# Tuning a minibinder against a bacterial serine hydrolase

The target is a serine hydrolase family protein from Betaproteobacteria.

Target sequence: MNGLADPVLVVPGLNGSGPTHWQSWIEALIGAQRVEQDDWTRPDIDLWSARVEQAILAQTRAVWLVAHSFGCLASVVAASRQAGRIAGALLVAPASPDKFGITARIPDTPLPFPAVLAASRNDPWMKFMSAAHWAERWDARLVDLGEAGHVNTESGHGPWPAGLELFRQLQASAPVMTGSLQA

Starting binder: MDRFEIFLERVMEFFRMLRAAGFSSEDIFAYSDEFEDAAQEIVDTTPDSELESALQRLLDSFFDEALRRRRQ

All structures and outcomes here are computed predictions, unverified by experiment.

## 1. Val11→Ala

Predicted affinity for the Val11→Ala mutant goes down sharply. Both side chains reach from the binder's first helix to the target's Met129, but other contacts shift. Binder Phe15 leaves Met129 for the target's Arg137, and binder Ser25 loses its hydrogen bond to the target's His133. In this setting, the smaller side chain may unsettle how the helices sit.

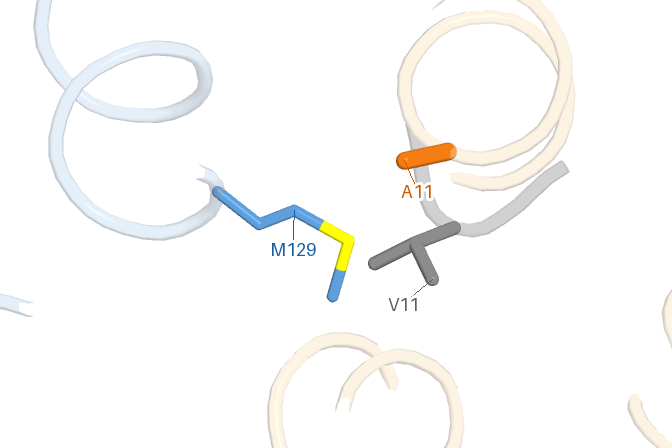
Val11→Ala beside target Met129, with the old side chain gray, the new one orange and the target blue. Throughout, dashed lines are the polar contacts of just the one model drawn; the text goes by what most predictions agree on, which may be fewer bonds.

## 2. Glu9→Asp

After Glu9→Asp, the computed affinity is about the same. Neither residue at this first-helix position makes lasting contact with the target, and the swap preserves the negative charge. The working design keeps Glu9.

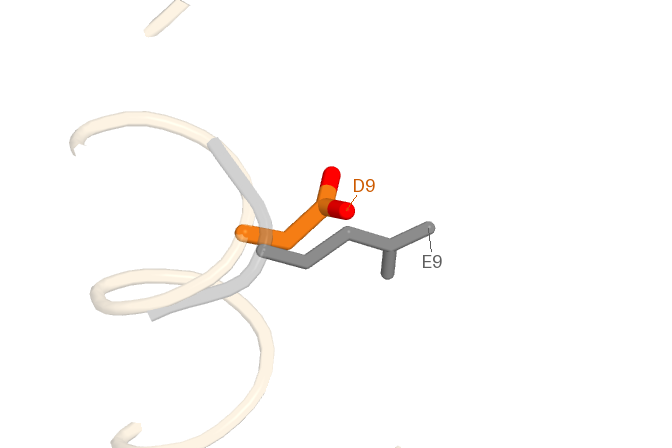
Glu9→Asp, with no target residue near enough to draw.

## 3. Phe4→Met

All told, the Phe4→Met mutant is predicted to bind much more weakly. Phe4, near the start of the first helix, rests against the target's Arg121, Phe128 and Met129. With methionine, the binder has no reliable placement. Methionine is also hydrophobic, so the patch may need the broad, rigid face of the ring.

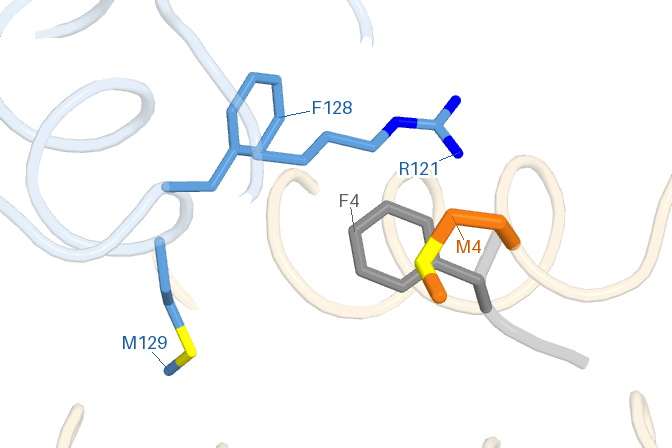
Phe4→Met with target Arg121, Phe128 and Met129.

## 4. Val11→Leu

Versus the working design, Val11→Leu is expected to bind far worse. Where valine meets the target's Met129, leucine adds bulk, and the modelled docking becomes uncertain. Since shrinking this residue also hurts, the fit with the surrounding side chains seems to be tight.

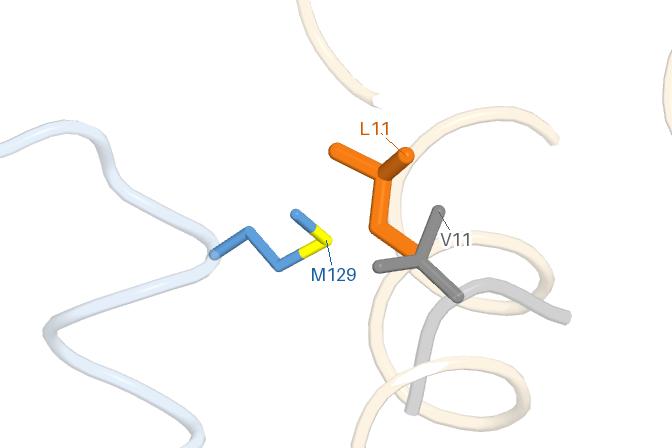
Val11→Leu beside target Met129.

## 5. Arg19→Gln

Predicted affinity for the Arg19→Gln mutant falls steeply. Arg19, late in the first helix, lies against the target's Arg137, so a neutral residue might seem a relief from repulsion. Yet the mutant finds no dependable binding position. Arginine's long side chain may contribute more than the like charges cost.

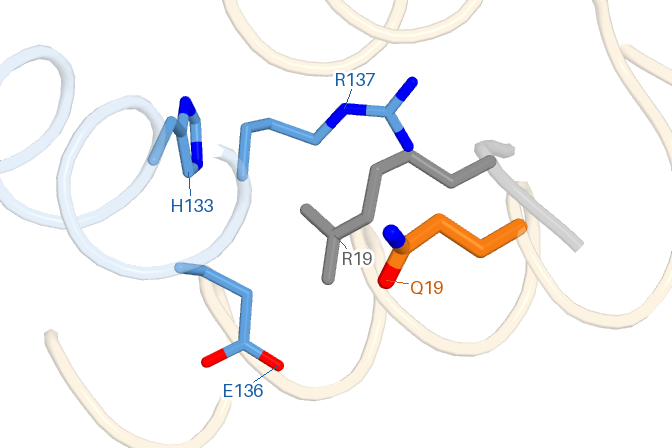
Arg19→Gln with target His133, Glu136 and Arg137.

## 6. Phe29→Arg

After Phe29→Arg, the modelled affinity is lower. Phe29, on the second helix, nestles against the target's Ser130, His133 and Trp134, whereas arginine only grazes target Thr103. Binder Asp2 gains a salt bridge to target Arg121, but binder Phe15 loses Met129. The likely cost is giving up the ring's contacts with little to replace them.

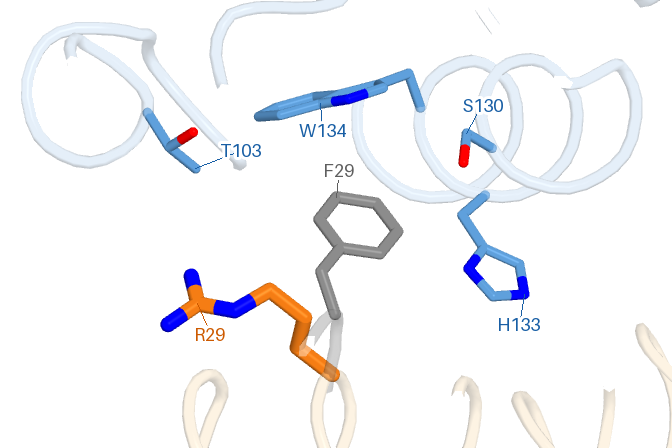
Phe29→Arg with target Thr103, Ser130, His133 and Trp134.

## 7. Phe4→Tyr/Leu8→Ile/Phe29→His/Glu36→Val

All told, this mutant is predicted to bind far more weakly. In the working design, Phe4, Leu8 and the second helix's Glu36 all touch the target's Met129, while Phe29 meets its His133 and Trp134. The swaps make both rings more polar and add β-branched residues, which helices tend to disfavor. No trustworthy complex emerges, and no single swap can be blamed.

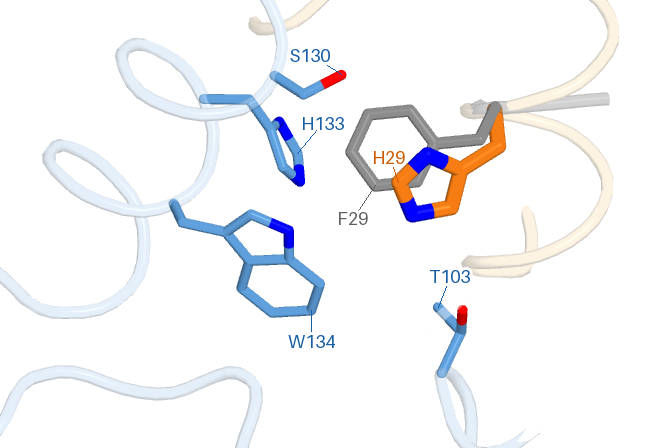
Phe29→His overlaid on the working design's pose, with target Thr103, Ser130, His133 and Trp134.

## 8. Phe4→Leu/Phe7→Asp/Glu26→Asn/Phe29→Val

Versus the working design, this combination binds much worse in the model, with no settled position. It strips aromatic rings from both helices, puts a charge where Phe7 touches the target's Met129, and shortens the residue facing target Thr103. Lost hydrophobic surface is a plausible cause.

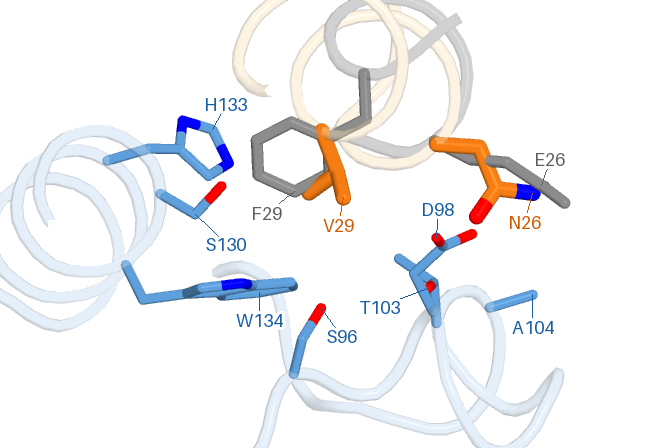
Phe29→Val and Glu26→Asn amid target Ser96, Asp98, Thr103, Ala104, Ser130, His133 and Trp134.

## 9. Phe4→Leu/Leu8→Gln/Arg19→Leu/Glu36→Asp

Predicted affinity for this mutant drops a long way, and its placement is unclear. Around the target's Met129, Phe4 loses its ring, Leu8 turns polar and Glu36 gets shorter. Arg19, beside target Arg137, loses its charge. Any of these could contribute.

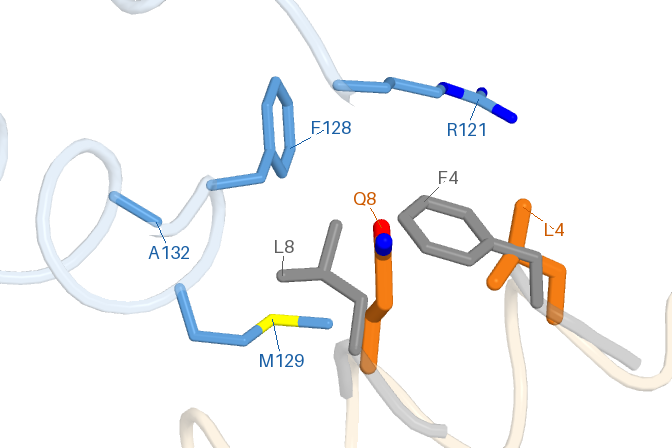
Phe4→Leu and Leu8→Gln overlaid on the working design's pose, with target Arg121, Phe128, Met129 and Ala132.

## 10. Glu5→Leu

After Glu5→Leu, the predicted affinity is higher. Neither residue makes sustained contact with the target, and the one addition is distant, between binder Phe29 and target Thr103. The contacts do not really explain the gain, though leucine might steady the first helix. This mutant becomes the working design.

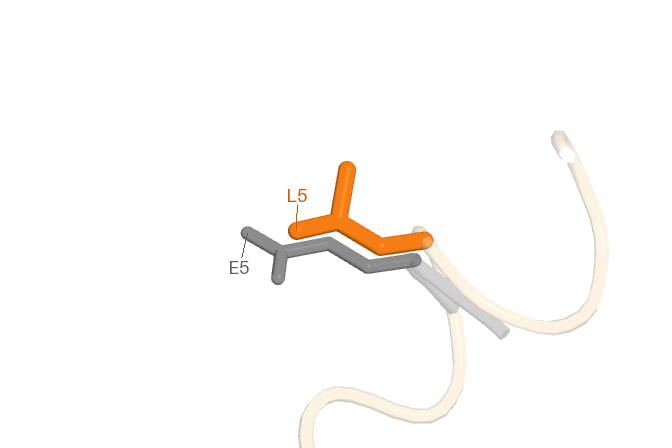
Glu5→Leu, with no target residue within drawing range.

## 11. Phe4→Leu/Leu8→Ala/Val11→Phe

All told, this mutant is expected to bind much more weakly, and it cannot be docked with any certainty. Phe4 and Leu8 cover the target's Phe128 and Met129 in the working design, with Val11 also on Met129. Moving the bulk along the helix to position 11 apparently fails to preserve that fit.

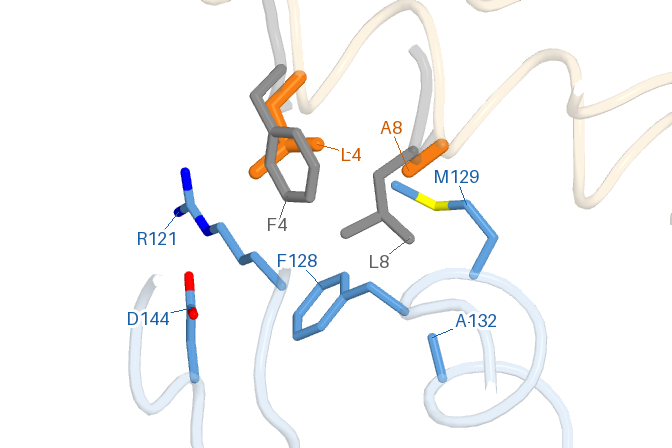
Phe4→Leu and Leu8→Ala with target Arg121, Phe128, Met129, Ala132 and Asp144.

## 12. Phe4→Lys/Arg16→His/Glu26→Lys/Phe29→Asn

Versus the working design, this set is predicted to bind far worse. Lys4 puts a positive charge where a ring met the target's Arg121, and His16 replaces a salt-bridge partner of target Glu136. The charge facing target Thr103 is reversed, and the Phe29 ring goes too. Without a credible pose, these effects cannot be separated.

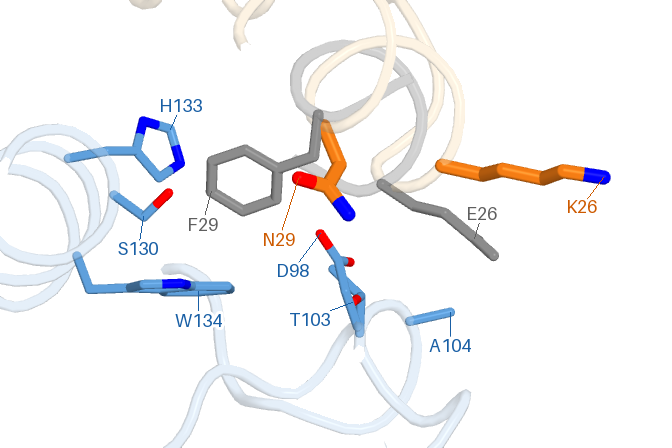
Phe29→Asn and Glu26→Lys overlaid on the working design's pose, with target Asp98, Thr103, Ala104, Ser130, His133 and Trp134.

## 13. Phe4→Leu/Leu8→Phe/Phe15→Tyr/Ser25→Ala

Computed affinity for this mutant goes down heavily, and its binding mode is unresolved. Ring and leucine trade places over the target's Phe128, while Phe15 gains a hydroxyl near target Met129 and His133. Alanine cannot make Ser25's hydrogen bonds to target Asp108 and His133. Both shape and polar contacts may suffer.

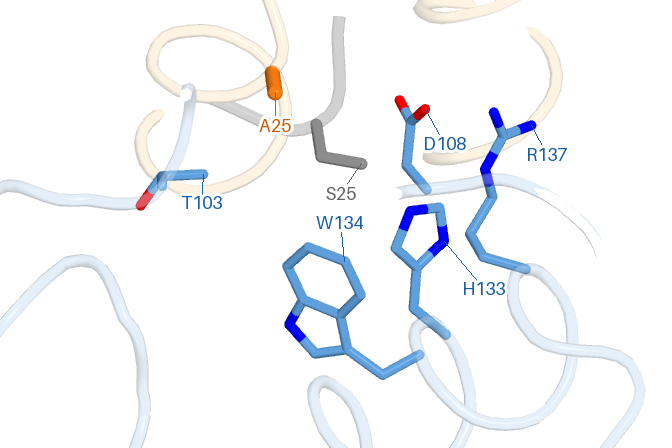
Ser25→Ala with target Thr103, Asp108, His133, Trp134 and Arg137.

## 14. Val11→Ala/Ser25→Asn/Phe29→Glu/Glu36→Gln

After these swaps, the predicted affinity is higher. Glu29 trades the ring's contacts for a hydrogen bond to the target's His133 and a salt bridge to its Arg137, which binder Arg19 no longer approaches. Asn25 keeps the bond to target Asp108 but leaves His133 and Trp134. Ala11 and Gln36 still touch target Met129, and binder Asp2 pairs with target Arg121.

Better charge pairing may help, which would fit arginine's poorer showing at position 29, but no swap can take the credit alone. Val11→Ala hurts by itself, so its context matters. The whole set enters the working design.

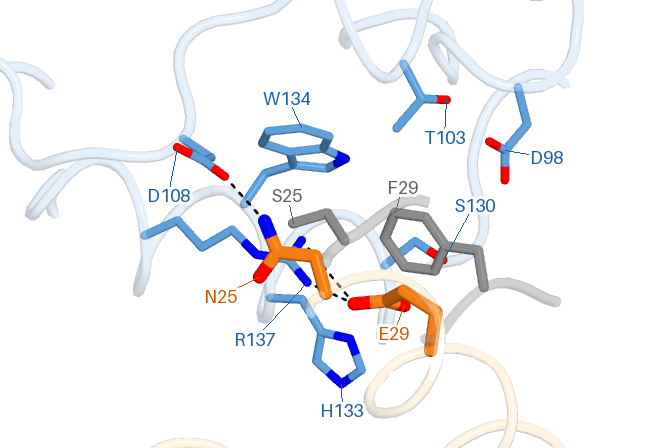
Phe29→Glu and Ser25→Asn with target Asp98, Thr103, Asp108, Ser130, His133, Trp134 and Arg137.

## 15. Met12→Arg/Phe15→Leu/Ala39→Gly

All told, this mutant is predicted to bind more strongly, in a shifted pose. Met12 lay against the target's Ala132, His133 and Glu136, while Arg12 just brushes its Leu142. Leu15 keeps Phe15's contact with His133 and trades Glu136 and Arg137 for Met129, a natural hydrophobic partner. Position 39 stays clear of the target.

Binder Phe4, Phe7 and Leu8 leave Met129 as Phe14 arrives, and Arg19 now hydrogen-bonds to His133. The gain may come from this reseating as a whole, and all three swaps are kept.

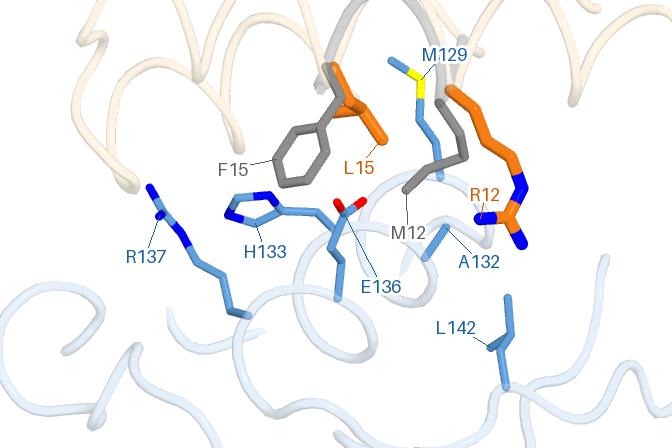
Phe15→Leu and Met12→Arg with target Met129, Ala132, His133, Glu136, Arg137 and Leu142.

## What this target wants

Mutant 15 is the best design overall, with a confidently modelled interface and far better predicted binding than the start.

Final binder: MDRFLIFLERAREFLRMLRAAGFSNEDIEAYSDEFQDAGQEIVDTTPDSELESALQRLLDSFFDEALRRRRQ

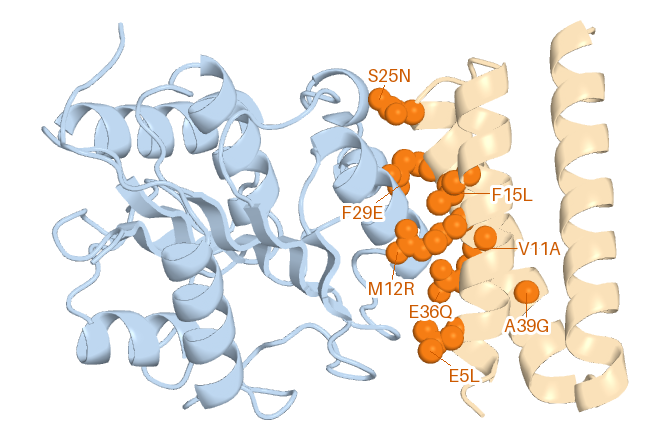
The final complex, with the target pale blue, the binder pale orange and side chains that differ from the start as orange spheres.

The predictions favor a hydrophobic cover for the target's Phe128 and Met129. Binder Phe4 and Leu8 meet Phe128, while Ala11, Phe14, Leu15 and Phe35 surround Met129, joined by Ser32 and Gln36. Gln36 also hydrogen-bonds to the backbone there.

Nearby, they favor polar side chains with matching partners. Binder Arg19 bonds to target His133 and Glu136, and Asn25 to Asp108 and His133. In the final pose, Glu29 bonds to Ser96, Ser130 and Trp134 instead of its earlier partners. At the edges, binder Asp2 and Asp37 pair with target Arg121 and Lys127.

The predictions argue against replacing Phe4, enlarging position 11, neutralizing Arg19 or putting arginine at 29. They also favor keeping Leu5 despite its lack of contact, and judging swaps in context, since one that hurts alone can belong to a better combination.